Designing a nanobody against a carboxymuconolactone decarboxylase family protein

This site asks a binder to satisfy two kinds of chemistry at once. Its helices and neighboring loops expose nonpolar side chains, which are favorable to cover, among arginines and acidic residues, which are costly to take out of water unless they find a partner. The target is a bacterial protein of the carboxymuconolactone decarboxylase family, and the binder is a nanobody of 115 residues. All structures and outcomes here come from evaluating computer models of the interface, and none is measured.

Target sequence: MECRPDLLAANWAKTKATLFAGRLPLTTKVLMGVVVSAVRGSTGTLAPFLRLLISRADVGRPVLAAVMENRLDDPALSPVEGAVLTFARAAAADLRPSKEGLRAAGLDDEEIFEVVATVDLATSLGAFTDGLGIEPELSSP

Starting nanobody: QVQLQESGGGLVQPGGSLRLSCAASGSISDMYLVGWYRQPPGKQREWVATILSNGITNYADSVKGRFAISRDNAKNTVYLQMNDLKPEDTAVYYCNAFSWDGESWGQGTQVTVSS

A model of the two together, with the target as the first chain:
């Protein structure tokens, strides 16, 4: 993909800032990516998010099962995980969810900004990669 | 550790049909994402179709309306029905699956569409 290296660099910069920096755990944000991709049918991003998730040693089978089976109220999820993923699911479905559930789970404004940014990243990356018929590289070298 | 075996490839004329099979060594009900990829001659591997454990399917634009992915849990097999085949569909086709044990790839099956 050499037509617009500037656009590819910008997409990677956004990916790095969103997933690999900030206050929310990487695992939580990658789980949001899985949820958004699944809800929107974003075929170019679901497998890459799953690859990134599976490479993490600390994701337990009960958490992954709950997410993949769409049980976001499952007790295997922490209150923060449950709130964040419920928000991401609703946002991906264009339901315009309130941020009050995130605040009730204890997230502050910076963390809520990261939640919204992560949903935005997964949505836009899915549209971009689906439009090109490619899969993004989400793993860091 | 899940092992995947593709079959059903071959030589077919344009407009023809083939059905690829991906047989798994473990239960496919434990595979939450199964997909087909292809590598055309001299090109990078590209995604073709995906089926989730809940039955949702997705397709690359180049194959929408012509290809159909399906699963048969009783036979531990995922299928790719390929209709209205074109020369540009010529590739080695690979099965890919995500399970609780990680990501697995098959060895591939050749599909050649030629008059």
């Amino acid at each position: 993909m050499e037509c617009r290296p500037d656009l590819l660099a910008a997409n990677w910069a956004k990916t790095k800032a969103t997933l690999f920096a900030g206050r929310l755990p990487l695992t939580t944000k990658v789980l949001m990516g899985v949820v958004v991709s699944a809800v929107r049918g974003s075929t170019g991003t679901l497998a890459p998010f799953l690859r990134l998730l599976i490479s993490r040693a600390d994701v337990g089978r009960p958490v992954l099962a709950a997410v993949m089976e769409n049980r976001l109220d499952d007790p295997a999820l922490s209150p923060v995980e449950g709130a964040v993923l419920t928000f991401a699911r609703a946002a991906a479905a264009d339901l315009r969810p309130s941020k009050e559930g995130l605040r009730a789970a204890g997230l502050d404004d910076e963390e809520i900004f990261e939640v919204v940014a992560t949903v935005d990243l997964a949505t836009s990356l899915g549209a971009f990669t689906d439009g090109l018929g490619i899969e993004p590289e989400l793993s860091s070298p | 550790q899940v092992q995947l075996q593709e079959s059903g490839g071959g030589l077919v004329q344009p407009g023809g049909s083939l059905r690829l099979s991906c047989a798994a060594s473990g239960s496919i009900s434990d595979m939450y994402l199964v997909g087909w990829y292809r590598q055309p001659p001299g090109k990078q591997r590209e995604w073709v179709a995906t089926i989730l454990s809940n039955g949702i399917t997705n397709y690359a634009d180049s194959v929408k309306g012509r290809f159909a992915i399906s699963r048969d849990n009783a036979k531990n097999t995922v299928y790719l029905q390929m209709n209205d085949l074109k020369p540009e569909d010529t590739a080695v086709y690979y099965c890919n699956a995500f399970s609780w044990d990680g990501e697995s790839w098959g060895q591939g099956t050749q599909v050649t569409v030629s008059s």

Residues are numbered sequentially along each chain, without an antibody numbering scheme. Each variant is built on the current lead and compared with it, and every mutation is in the binder. The first lead is the starting nanobody, which the model cannot place on the target with confidence.

According to the structural model, F98Y decreases binding to the target. The mutation adds a hydroxyl to the ring of Phe98 in CDR3. Neither version has a reliable placement, so there are no contacts to explain the loss. Phe98 stays.

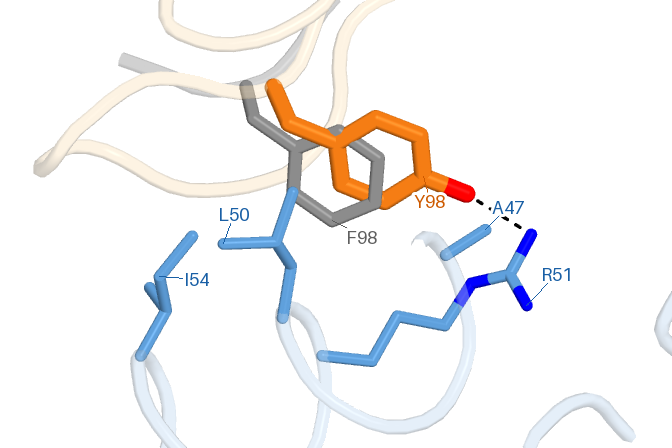
F98Y is shown with target Ala47, Leu50, Arg51 and Ile54, with the old side chain in gray, the new one in orange and target residues in blue. Here and below, any dashes link polar atoms that lie close in one sampled model; the text goes by what most predictions agree on, which may be fewer bonds.

The F98W variant is predicted to bind less tightly than the current lead. Tryptophan keeps the position aromatic but enlarges it, and the binding geometry remains uncertain. Taken with the tyrosine result, this suggests little tolerance for additions to the phenyl ring, and Phe98 is again kept.

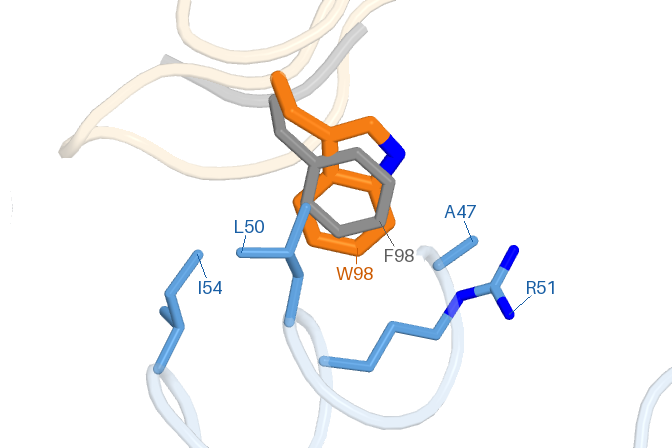
F98W is shown with target Ala47, Leu50, Arg51 and Ile54.

For Y32F, the predicted call is essentially no change in binding. This CDR1 mutation removes a hydroxyl and keeps the ring. With neither form docked convincingly, the tie says little about what the hydroxyl could do in a settled interface. The lead retains Tyr32.

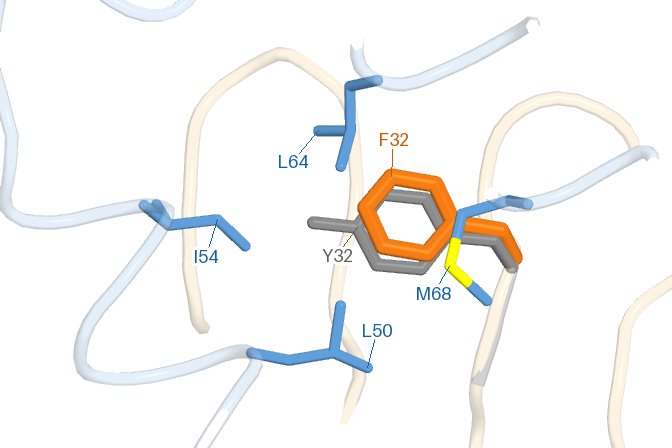
Y32F is shown with target Leu50, Ile54, Leu64 and Met68.

S53R against the current lead gives a predicted advantage to the variant. The model now places the nanobody with confidence, and the new arginine in CDR2 forms a salt bridge with target Glu69. A long, positive side chain can reach a carboxylate that serine cannot, which plausibly helps fix the orientation. S53R is carried forward.

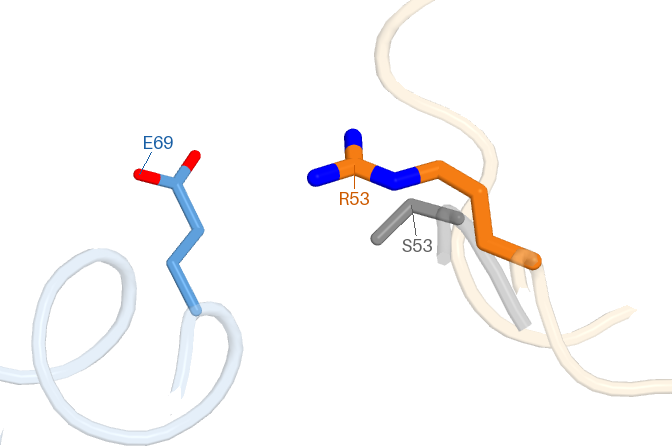
S53R is shown with target Glu69.

Variant R53E is predicted to be affinity-lowering. The salt bridge to target Glu69 goes, and so does the well-defined placement. A glutamate here would face a charge of its own sign, so the results for serine, arginine and glutamate all fit a preference for positive charge near Glu69. Arg53 stays.

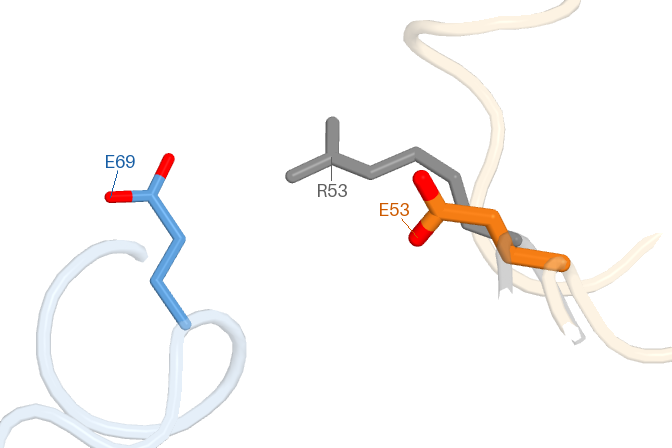
R53E is shown with target Glu69.

In the model, E103Q weakens binding to the target. In the lead, Glu103 of CDR3 lies against target Arg51 and forms a salt bridge with it. Glutamine has nearly the same shape but no charge, and with it the complex is no longer placed reliably. The charge itself therefore seems to matter, and Glu103 is retained.

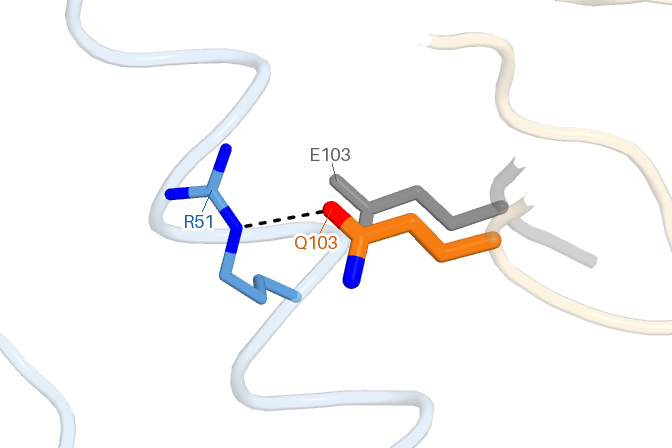
E103Q is shown with target Arg51.

The W100A variant is predicted to bind far more tightly than the current lead. Trp100 in CDR3 rests against target Arg61 and Ala65, whereas alanine keeps only the contact with Arg61. Elsewhere, binder Asn58 gains a hydrogen bond to target Thr43, and binder Leu33 loses contact with target Leu50. A large gain from removing a large side chain suggests that the indole crowds this helix, and that the nanobody seats better without it. W100A joins S53R in the lead.

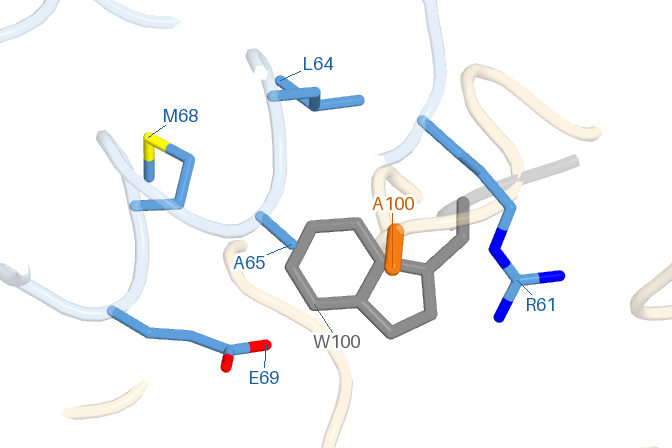
W100A is shown with target Arg61, Leu64, Ala65, Met68 and Glu69.

With L52S, the computed verdict is that binding stays about the same. Leu52 in CDR2 covers target Gly41 and Thr43, while serine only grazes Thr43. Other binder residues gain contacts, Leu33 with target Thr43 and Leu50, and Ile56 with target Gly41. These may compensate for the missing leucine. With no clear gain, Leu52 stays.

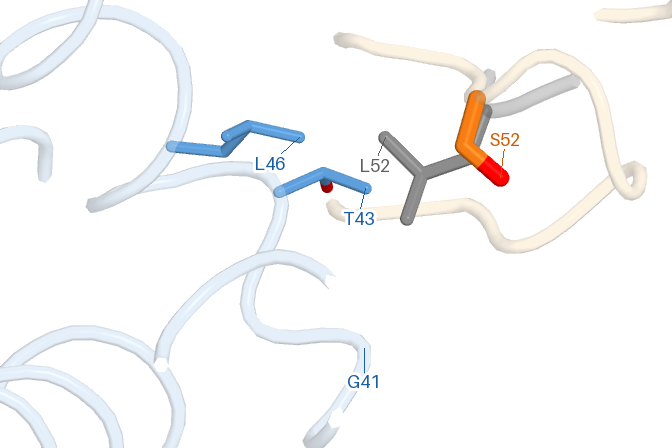
L52S is shown with target Gly41, Thr43 and Leu46.

D101W against the current lead is a tie in predicted binding. Asp101 in CDR3 forms a salt bridge with target Arg61, and tryptophan instead lies against that arginine, as aromatic rings often do. Binder Leu33 also picks up target Leu50, and binder Ile56 picks up target Gly41. The new packing seems roughly to repay the lost charge pair. The lead keeps Asp101.

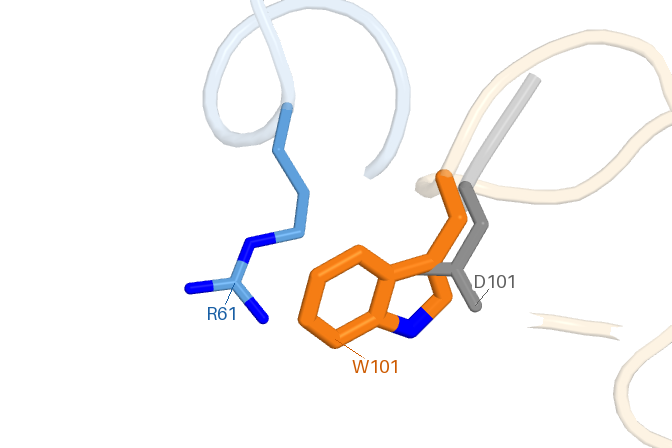
D101W is shown with target Arg61.

Variant T50A/S99T is predicted to be affinity-enhancing. The direct contacts hardly change: binder position 50 in CDR2 meets target Thr43 as either residue, and position 99 in CDR3 only brushes target Leu64. The gains appear nearby, where binder Leu33 reaches target Thr43, binder Ile56 reaches target Gly41, and binder Asn58 donates a hydrogen bond to the Gly41 backbone. The nanobody may be fitting more closely around this target loop, though neither mutation can be credited separately. Both are carried forward.

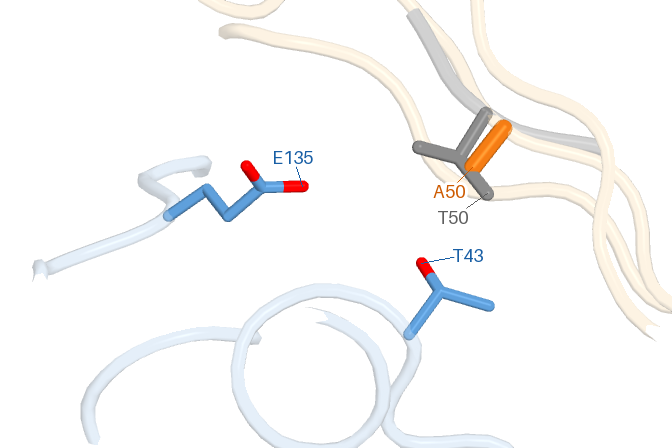
T50A is shown with target Thr43 and Glu135.

The structural model indicates that T99K decreases binding. Lysine, like threonine, makes only marginal contact with target Leu64, but the salt bridge between binder Asp101 and target Arg61 disappears. The added positive charge may distract Asp101 or shift CDR3. Since D101W gives up that bridge at no net cost, its loss may matter only when nothing replaces it. Thr99 stays.

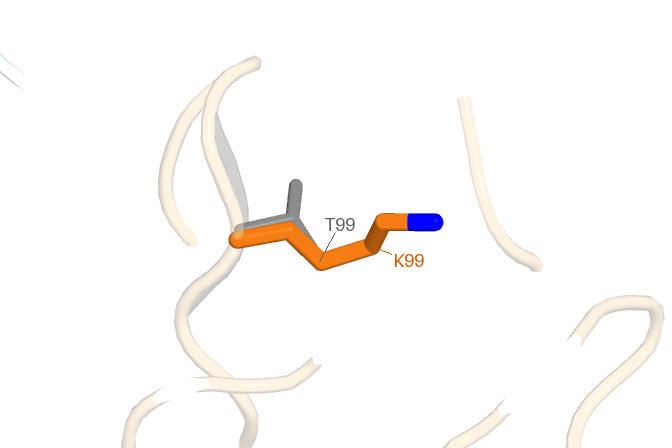
T99K is shown in close-up, with no target residue near enough to be drawn.

The Y32V/L52G variant is expected to bind far less tightly than the current lead. In the lead, Tyr32 lies against target Met68 and Glu69 and hydrogen bonds to Glu69, while Leu52 covers target Gly41 and Thr43. With both shortened, the model loses any dependable placement. The earlier ties for Y32F and L52S hint that the ring at 32 is the greater loss, but those come from other backgrounds, and glycine can also loosen a loop. The blame cannot be divided, and neither mutation is kept.

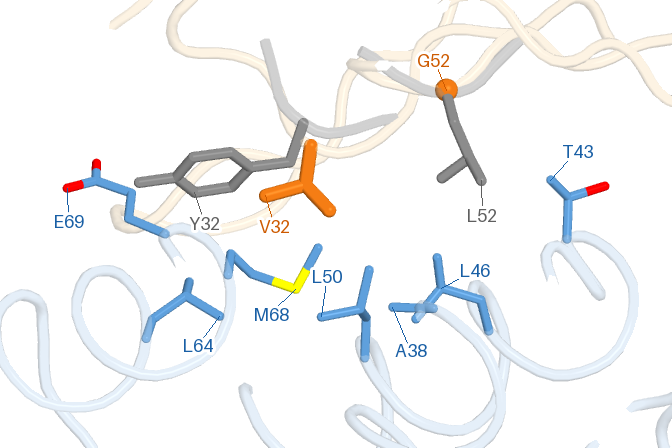
Y32V/L52G is laid onto the earlier design's pose, with target Ala38, Thr43, Leu46, Leu50, Leu64, Met68 and Glu69.

For A100D, the prediction is a large reduction in binding. Alanine touches target Arg61, whereas aspartate sits against target Ala65 with its carboxylate close to target Glu69. Repulsion between the two acids is a likely cause. Together with the tryptophan comparison, this points to a position that suits a small, uncharged residue. Ala100 stays.

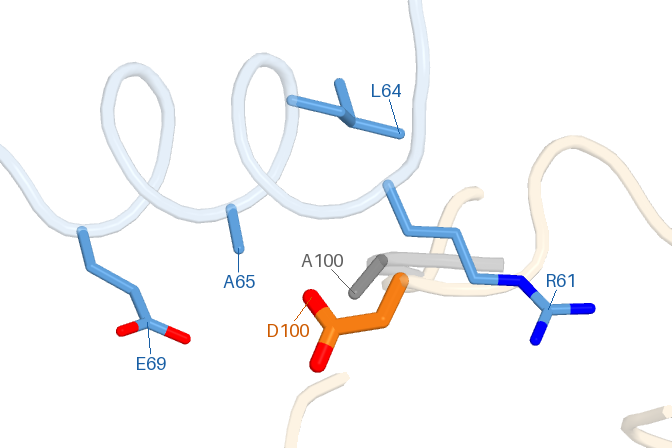
A100D is shown with target Arg61, Leu64, Ala65 and Glu69.

R53S/N58D against the current lead gives a large predicted advantage to the lead. In this background Arg53 only skims target Met68 and Glu69, and serine makes no consistent contact. In CDR2, Asp58 keeps the hydrogen bond that Asn58 makes to target Thr43, but loses the one to the Gly41 backbone and brings negative charge near target Asp130. Binder Trp47 also loses target Ile134, and new contacts from binder Leu33 to target Leu50 and binder Leu52 to target Leu46 do not make up the difference. Both mutations make the binder more negative near target acids, so either or both could be responsible. Arg53 and Asn58 are retained.

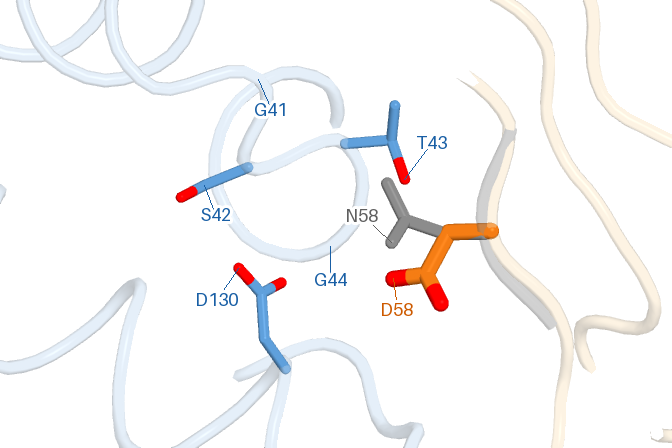
N58D is shown with target Gly41, Ser42, Thr43, Gly44 and Asp130.

Variant F98L is predicted to be strongly affinity-lowering. Phe98 spans target Ala47, Leu50, Arg51 and Ile54, while leucine reaches only Leu50 and Arg51. The damage spreads, as binder Tyr32 loses both its packing and its hydrogen bond with target Glu69, and binder Leu52 loses target Gly41. With tyrosine and tryptophan also disfavored in the starting background, the inference is that a plain phenyl ring fits this patch best and helps position the other loops. Phe98 stays.

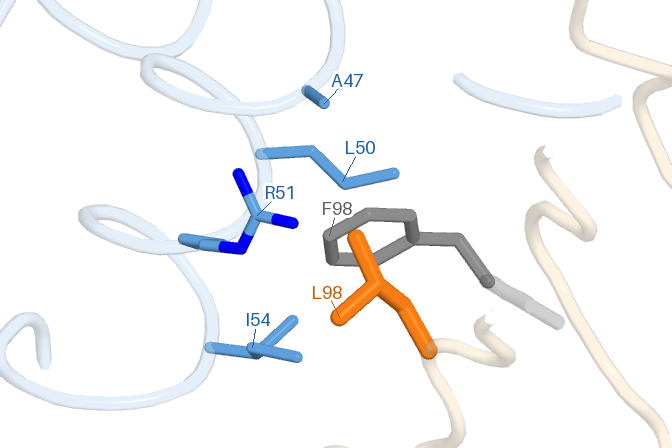
F98L is shown with target Ala47, Leu50, Arg51 and Ile54.

The best design overall carries T50A/S53R/S99T/W100A. Its predicted binding is far better than that of the starting nanobody, and its interface is modelled with confidence.

Final nanobody: QVQLQESGGGLVQPGGSLRLSCAASGSISDMYLVGWYRQPPGKQREWVAAILRNGITNYADSVKGRFAISRDNAKNTVYLQMNDLKPEDTAVYYCNAFTADGESWGQGTQVTVSS

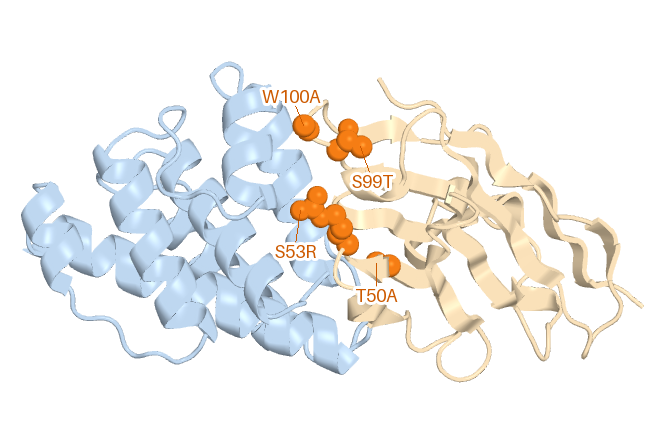
The whole final complex is shown with the target in pale blue, the binder in pale orange and the side chains that differ from the start as orange spheres.

For this target, the predictions favor phenylalanine at binder position 98, over the helical patch from target Ala47 to Ile54, with an acid at binder 103 to pair with target Arg51. They favor a small, uncharged residue at binder 100, and accept either aspartate or tryptophan at 101 against target Arg61. Near target Glu69, they favor arginine at binder 53, although its salt bridge does not persist in the final model, where binder Tyr32 supplies a hydrogen bond.

Around target Gly41 and Thr43, the favored arrangement has a neutral hydrogen bond donor at binder 58 and nonpolar contacts from binder Leu33, Ala50, Leu52 and Ile56, with some latitude at 52. Ala50 is supported only in combination with Thr99. Binder framework residues complete the modelled interface, though neither is varied here: Tyr37 hydrogen bonds to target Arg51 and Glu135, and Trp47 covers target Gly133, Ile134 and Glu135.

The predictions disfavor tyrosine, tryptophan or leucine at binder 98, lysine at 99, bulk at 100, loss of charge at 103, and shortening 32 and 52 together. They also disfavor new acidic side chains facing target Glu69, and possibly those facing target Asp130.